Student: The site on this bacterial PepSY domain-containing protein is mostly polar and charged, with a few hydrophobic side chains scattered over helix, strand and loop. How does an antibody Fv grip such a surface, when water competes for every hydrogen bond?

Here is the target: MPLARTSALAFALAVSAGPALAQMACLSPAERRSAIADGQAIPLSQAQRALRAEHRGEVINARLCRAGNQLVYLLTVVARHGKVVRVRIDATNGQIVQVR

And the starting Fv: VH: DVQLQESGPGLVKPSQSLSLTCSVTGYSIPKFELRNWIRQFPGNKLEWMGYIVGDGETYYNPSLKNRVSITRDTSKNQFFLKLNSVTAEDTARYYCTRVYRGVMYWGQGTLVTVSA VL: DIVMTQSQKFMSTSVGDRVSITCKASQNILRSLAWYQQKPGQSPKLLIYSASNRFTGVPDRFTGSGSGTDFTLTINNMKSEDLADYFCQQGEATPFTFGAGTKLELK

Predicted structure:
Amino acid sequence: MPLARTSALAFALAVSAGPALAQMACLSPAERRSAIADGQAIPLSQAQRALRAEHRGEVINARLCRAGNQLVYLLTVVARHGKVVRVRIDATNGQIVQVR
Amino acid sequence: DVQLQESGPGLVKPSQSLSLTCSVTGYSIPKFELRNWIRQFPGNKLEWMGYIVGDGETYYNPSLKNRVSITRDTSKNQFFLKLNSVTAEDTARYYCTRVYRGVMYWGQGTLVTVSA
Amino acid sequence: DIVMTQSQKFMSTSVGDRVSITCKASQNILRSLAWYQQKPGQSPKLLIYSASNRFTGVPDRFTGSGSGTDFTLTINNMKSEDLADYFCQQGEATPFTFGAGTKLELK
Repeated sequence: MPLARTSALAFALAVSAGPALAQMACLSPAERRSAIADGQAIPLSQAQRALRAEHRGEVINARLCRAGNQLVYLLTVVARHGKVVRVRIDATNGQIVQVR
Repeated sequence: DVQLQESGPGLVKPSQSLSLTCSVTGYSIPKFELRNWIRQFPGNKLEWMGYIVGDGETYYNPSLKNRVSITRDTSKNQFFLKLNSVTAEDTARYYCTRVYRGVMYWGQGTLVTVSA
Repeated sequence: DIVMTQSQKFMSTSVGDRVSITCKASQNILRSLAWYQQKPGQSPKLLIYSASNRFTGVPDRFTGSGSGTDFTLTINNMKSEDLADYFCQQGEATPFTFGAGTKLELK
């Protein structure tokens, strides 16, 4: 019975405008492996292929998270001159959907 | 190929509960697949009611004011909608859907009429 | 809630025309936009997901474009079988929401 997770999901969405947005519905490493095995997401190495081809910097953090009805990779990238950018990638096809 | 089929009573009296079943056939269900209930009112307006994830987590449209619950029975490959305290405004065609890799797949829908 | 606005409720068109149906989101939904076609007595049929990706079997005369808040479904060389209601739907944030629809009609 997922009652605690229902409360946790409501908790994450209840703070949708606040700092907790970065933590909403992100998968554990075990859950990420399961999502890839089940075909819900492509592996991270494949998902970041377009970003790597652009030579935009070093990926220092990567998470697989649910954004609405999609799974996405959230990457933290340190550019060549030290600027930190956040990249959101569609986890089903590797499309870069947002760079901040 | 995965198929979804809604079933349940077509007529429900006001103040009672509406209960529907979505039967899923085809393949094993991915753990992180969203299964939704969506309804379409007379006049074509569509409303998302909520979803259940394969591992049992749920989220509901706040507009339904806690009248809705979605549950599942993994041994029967089914998920369920219960809507409490119905009124004539709940008359609609009810669809079950699933989201696989960002794509939403729809059942055929079942009409539920709320009338005395 | 994210409001999805389809400003044209009805559009008159002719076979062979290029038709553009618009959808505007009340806040940035990135590319989390789907287009559905619905004919009387049928469930919605997915045409476009992720703003521009055609679903399997959808003719290439259907194209989706846009990102952020402004989205367009374009039908090139409109055919009589394309007469239907068209809905947009955002999938970026719950509650997931739909546009009110645009009905294509013959002139």

Tutor: It has to pair polar groups well and fit closely around them. Every structure and binding outcome here is a computer prediction, not a measurement. Numbering is sequential along each chain. Binder residues carry VH or VL, and the others are the target's. We compare each mutant with the parent, the best design so far.

Student: Does VH Y59S with VH G102N improve predicted binding?

Tutor: Yes, and this mutant becomes the parent. In CDR-H3, VH G102 only grazes N69, whereas asparagine hydrogen-bonds to Q70, D90 and the L71 backbone and rests against T92. An amide both donates and accepts, which plausibly suits this polar patch. VH 59, in CDR-H2, has no steady contact either way, though its share of the gain is unknown.

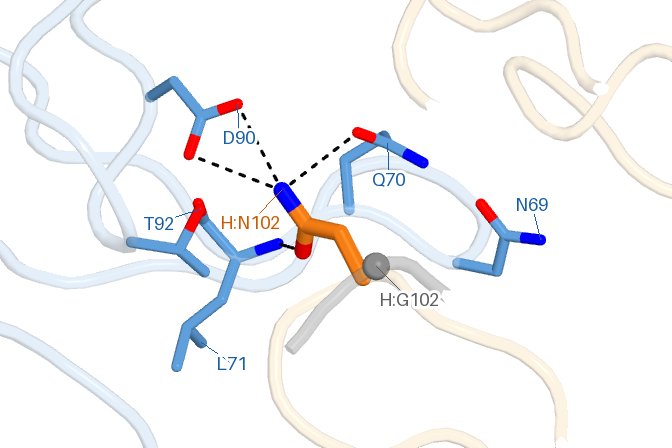
VH G102N beside N69, Q70, L71, D90 and T92, with the old side chain gray, the new one orange and the target's residues blue. Here and below, any dashes link polar atoms that lie close in one sampled model; the text goes by what most predictions agree on, which may be fewer bonds.

Student: If VH K31N and VH L34F were made, would binding suffer?

Tutor: Yes, predicted binding falls sharply. Both lie in CDR-H1. VH 31 just brushes E31 before and after. Phenylalanine keeps the leucine's contacts with R66 and N69 and adds G68, but VL L30, VL R31 and VL S32 all lose contacts. The bulkier ring may disturb how the Fv sits.

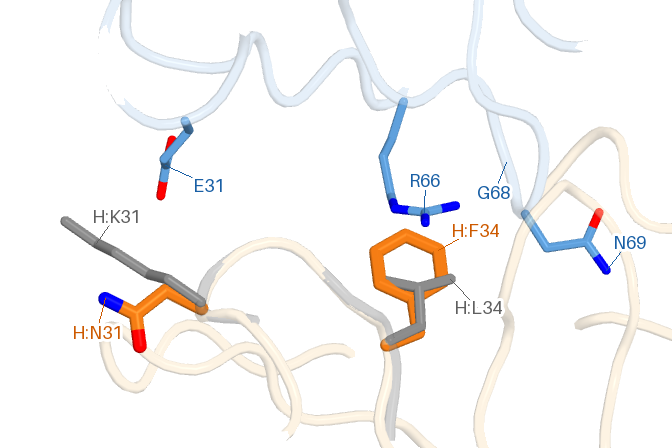
VH L34F and VH K31N near E31, R66, G68 and N69, with the old binder overlaid on the new pose.

Student: I'm tempted to drop VH L34I with VL G91S. Would I miss a better binder?

Tutor: No, drop it; predicted binding declines steeply. Isoleucine still meets R66 and N69, and the CDR-L3 serine adds a hydrogen bond to N69 while keeping the backbone one. However, VH N102 trades its bonds to Q70 and L71 for one to T92. Either substitution might crowd the area around N69.

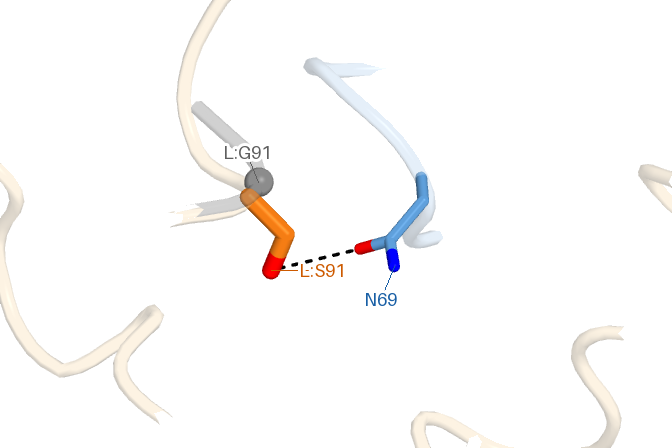
VL G91S next to N69.

Student: Tell me whether VH F32I raises, lowers or preserves binding.

Tutor: It preserves predicted binding, so the parent stays. In CDR-H1, isoleucine covers L27, A35 and Q40 as the ring does, swaps S34 for E31 and gains a backbone hydrogen bond to R66. This largely helical patch apparently needs no aromatic ring.

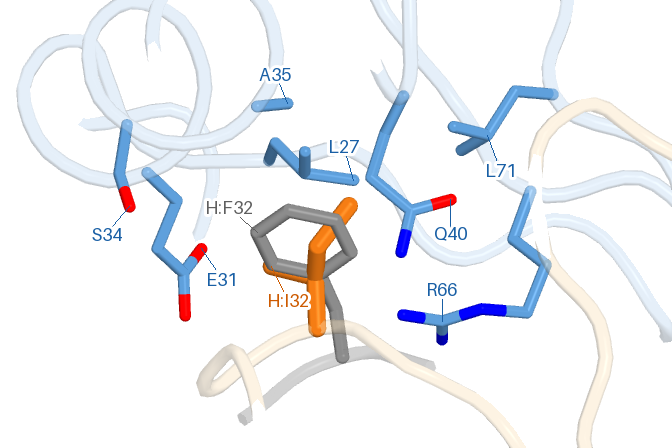
VH F32I among L27, E31, S34, A35, Q40, R66 and L71.

Student: Does VL L30M with VL S32N improve binding?

Tutor: No, it is predicted to be roughly neutral. In CDR-L1, methionine keeps the leucine's contacts with V97 and Q98 but loses R88. Asparagine stays against Q70 and adds a hydrogen bond to N69, while VH N102 switches from Q70 to T92. The gains and losses may cancel.

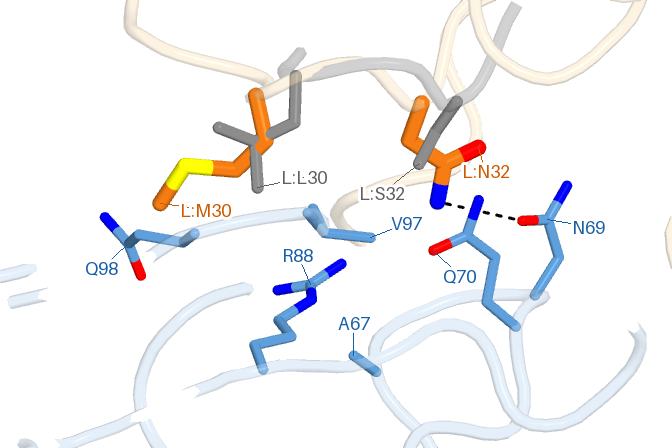
VL L30M and VL S32N with A67, N69, Q70, R88, V97 and Q98.

Student: Would binding suffer with VL L30F and VL F96G?

Tutor: Yes, badly, in the prediction. Phenylalanine at VL 30 retains the contacts with R88, V97 and Q98, but glycine at VL 96 leaves CDR-L3 without its cover over G68 and N69. That lost packing is the likelier cause, though neither substitution appears alone.

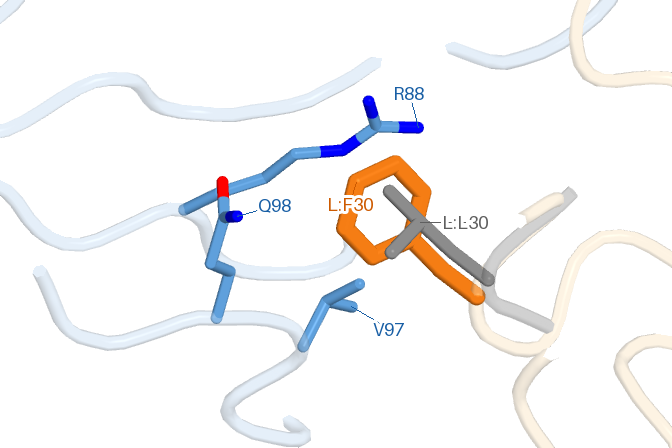
VL L30F against R88, V97 and Q98.

Student: Would I miss a better binder by dropping VH R101W?

Tutor: No, predicted binding is far worse. This CDR-H3 arginine lies along G39, Q40 and T92 and hydrogen-bonds to the backbones of G39 and T92. Tryptophan yields no reliable pose, so its contacts are unknown. Presumably a rigid ring cannot replace a long, flexible donor reaching for backbone carbonyls.

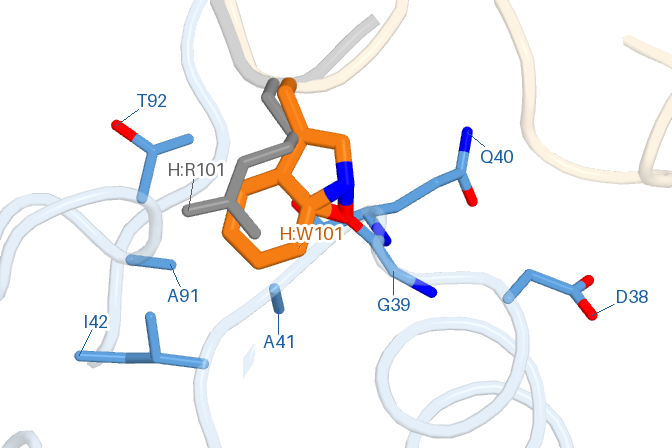
VH R101W with D38, G39, Q40, A41, I42, A91 and T92.

Student: Does VL Q89M raise, lower or preserve binding?

Tutor: It is expected to preserve it. Both side chains at this CDR-L3 position hardly reach N69, so losing the amide probably matters little.

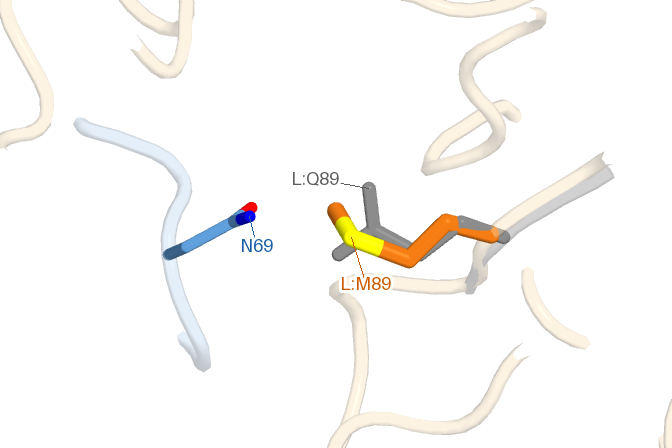
VL Q89M near N69.

Student: Does VH R101N with VL S32G improve binding?

Tutor: No, it makes predicted binding much worse, and the pose moves. Asparagine still touches T92 but loses the arginine's backbone bonds, while glycine all but leaves Q70. Polarity without reach seems insufficient at VH 101, although the glycine may contribute.

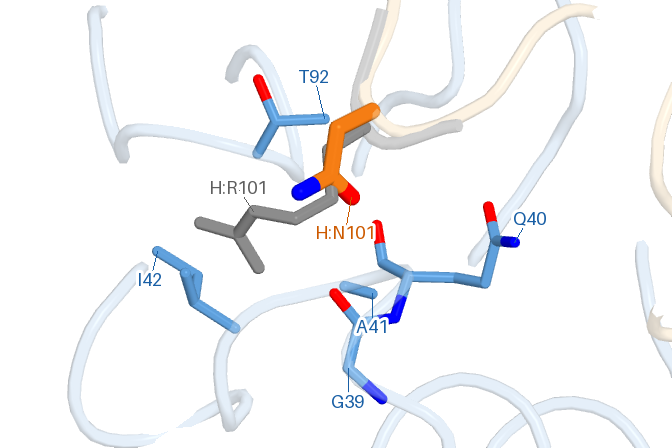
VH R101N with G39, Q40, A41, I42 and T92.

Student: If VH E57W and VL E92N were made, would binding suffer?

Tutor: Yes, the predicted loss is large, and no dependable pose emerges. In the parent, VH E57 in CDR-H2 scarcely meets R66, while VL E92 in CDR-L3 forms a salt bridge with R88. Neutralizing that partner could be costly, but so could the tryptophan's bulk.

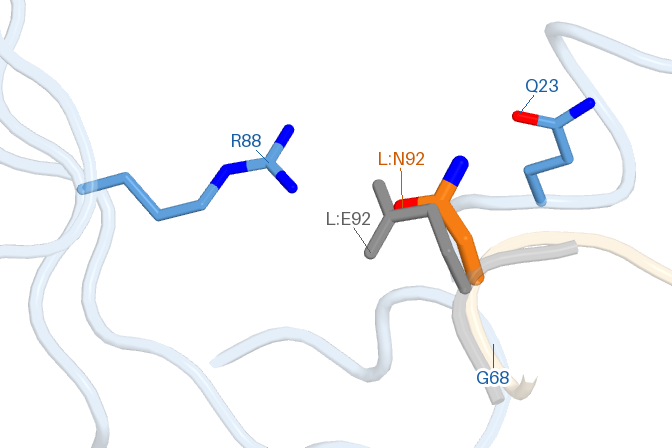
VL E92N with Q23, G68 and R88.

Student: I'm inclined to drop VH P30S with VH L34A. Would I be missing something?

Tutor: No, predicted binding declines. In CDR-H1, serine gains a hydrogen bond to Q40, which proline only skims. Alanine loses the leucine's packing on R66 and N69, though VH V99 now touches N69. The new contacts may not repay the lost one at VH 34.

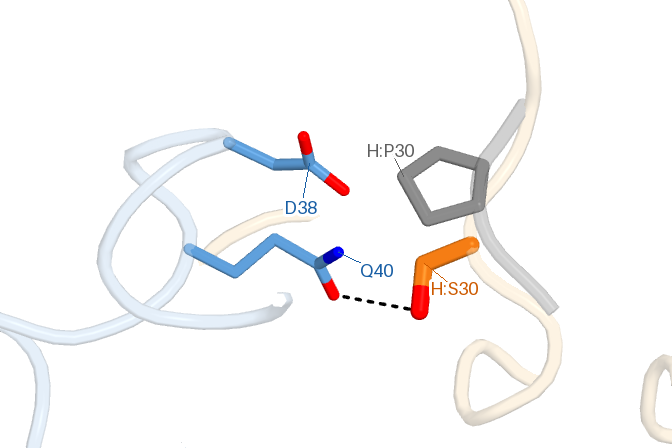
VH P30S beside D38 and Q40.

Student: Tell me which way VH L34I with VL L30G moves binding.

Tutor: It lowers predicted binding greatly. Isoleucine again keeps R66 and N69, but glycine gives up R88, V97 and Q98, and VL S32 leaves Q70. Uncovering those strand residues could explain it, yet both mutants containing VH L34I fare badly, so its branched shape is also suspect.

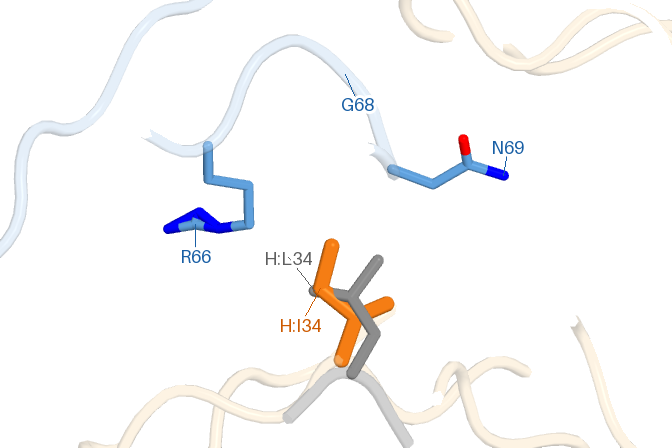
VH L34I with R66, G68 and N69.

Student: Does VH F32L with VH L34N improve binding?

Tutor: No, it is predicted to be worse. Leucine at VH 32 keeps L27 and A35 but loses S34 and Q40. Asparagine at VH 34 makes only glancing contact with R66, G68 and N69, and the bond from VH N102 to Q70 goes. Despite its polar neighbours, VH 34 seems to prefer leucine's nonpolar surface.

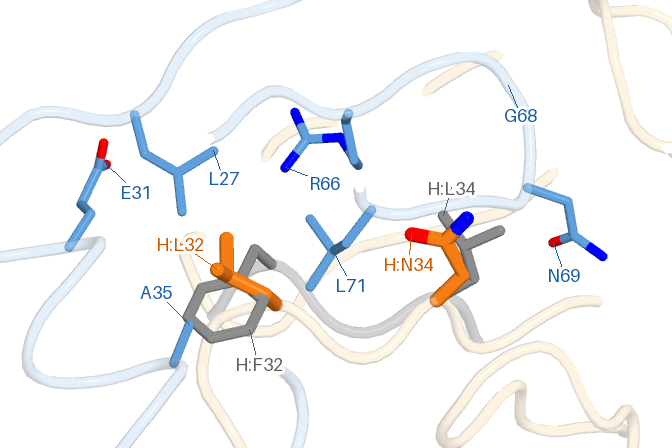
VH F32L and VH L34N with L27, E31, A35, R66, G68, N69 and L71.

Student: Would binding suffer with VH D55Q and VL F96L?

Tutor: No, predicted binding actually improves, and this becomes the parent. Leucine covers G68 and N69 as phenylalanine does, VH 55 in CDR-H2 has no steady contact either way, and VL R31 loses Q95. These contacts don't explain the gain. A better fit at VL 96 or less negative charge toward E31 is possible.

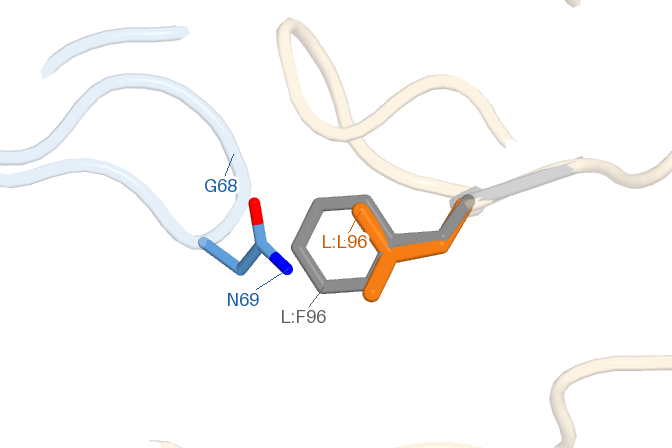
VL F96L against G68 and N69, with the old binder overlaid on the new pose.

Student: If I dropped VH F32M, would I miss a better binder?

Tutor: Yes, keep it; it is predicted to bind better and becomes the parent. Methionine matches phenylalanine's contacts with L27, E31, S34 and A35 and its backbone bond to R66. Elsewhere, VH Q55 settles against E31, and VL S32 takes over from VH N102 in bonding to Q70, although VH E57 nears the like-charged E31. The flexible side chain may fit the helix more comfortably.

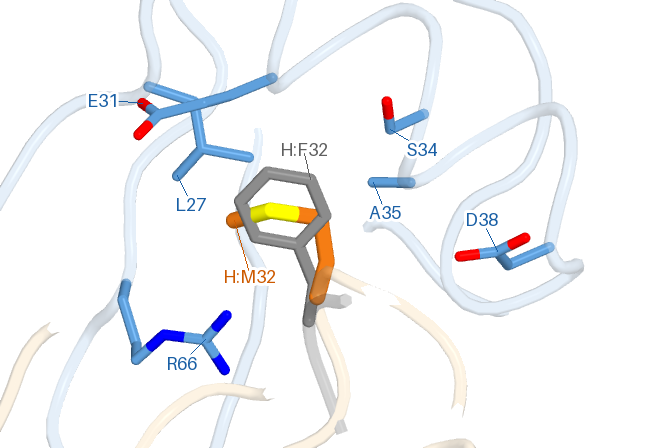
VH F32M among L27, E31, S34, A35, D38 and R66.

Student: Does VH E33Q with VL S32A raise, lower or preserve binding?

Tutor: Predicted binding is preserved. In CDR-H1, glutamine touches Q40 without the glutamate's hydrogen bond. Alanine loses the serine's bond to Q70, and VH Q55 leaves E31. These bonds seem dispensable, perhaps because water can replace them.

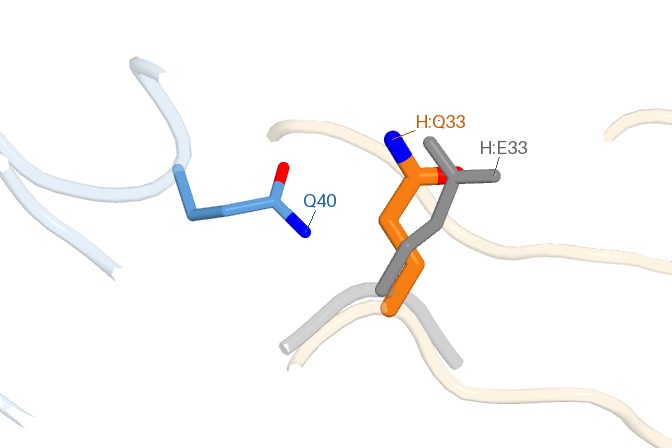
VH E33Q beside Q40.

Student: Does VH P30K with VH M32L improve binding?

Tutor: No, the prediction is about level. Lysine touches D38 as proline does, with no salt bridge. Leucine keeps E31, A35 and the backbone bond to R66 but loses L27 and S34. A new bond from VH Y100 to the G39 backbone may help offset that.

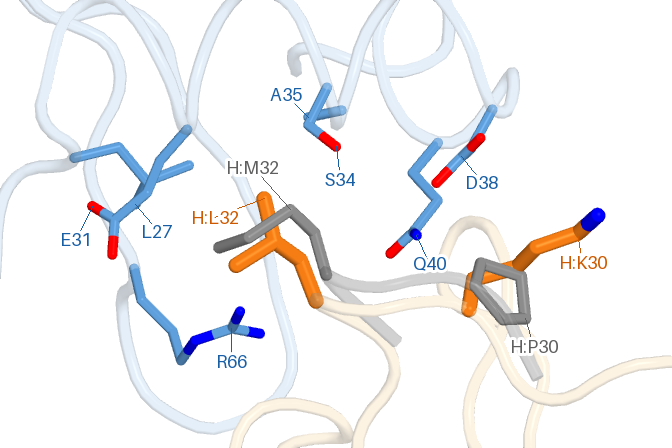
VH M32L and VH P30K with L27, E31, S34, A35, D38, Q40 and R66.

Student: Which design comes out best?

Tutor: The one carrying VH F32M, VH D55Q, VH Y59S, VH G102N and VL F96L. It is predicted to bind far better than the start, with a confidently modelled interface.

Its sequence is: VH: DVQLQESGPGLVKPSQSLSLTCSVTGYSIPKMELRNWIRQFPGNKLEWMGYIVGQGETSYNPSLKNRVSITRDTSKNQFFLKLNSVTAEDTARYYCTRVYRNVMYWGQGTLVTVSA VL: DIVMTQSQKFMSTSVGDRVSITCKASQNILRSLAWYQQKPGQSPKLLIYSASNRFTGVPDRFTGSGSGTDFTLTINNMKSEDLADYFCQQGEATPLTFGAGTKLELK

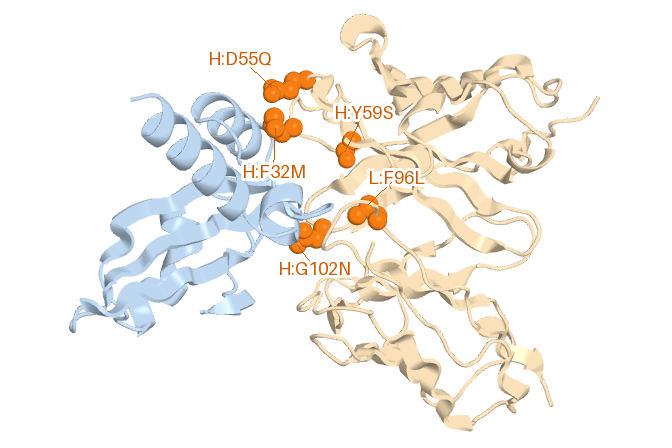
The final complex, with the target pale blue, the binder pale orange and side chains that differ from the start as orange spheres.

Student: So what does this target want from a binder?

Tutor: The predictions favor polar groups that reach specific partners, surrounded by aliphatic packing. That means arginine at VH 101 for the G39 and T92 backbones, asparagine at VH 102 near D90 and T92, and glutamate at VL 92 opposite R88. For packing, they favor methionine at VH 32, where other hydrophobic residues are tolerated, leucine at VH 34 and VL 96 around N69, and leucine or methionine at VL 30. VL G91 is best kept, with its backbone bond to N69.

They argue against replacing VH R101 or VH L34, cutting VL 30 or VL 96 down to glycine, and accepting an extra hydrogen bond at the expense of packing. Of these positions, only VH 101 and VH 32 are changed alone, so the advice on the rest is inferred from paired substitutions.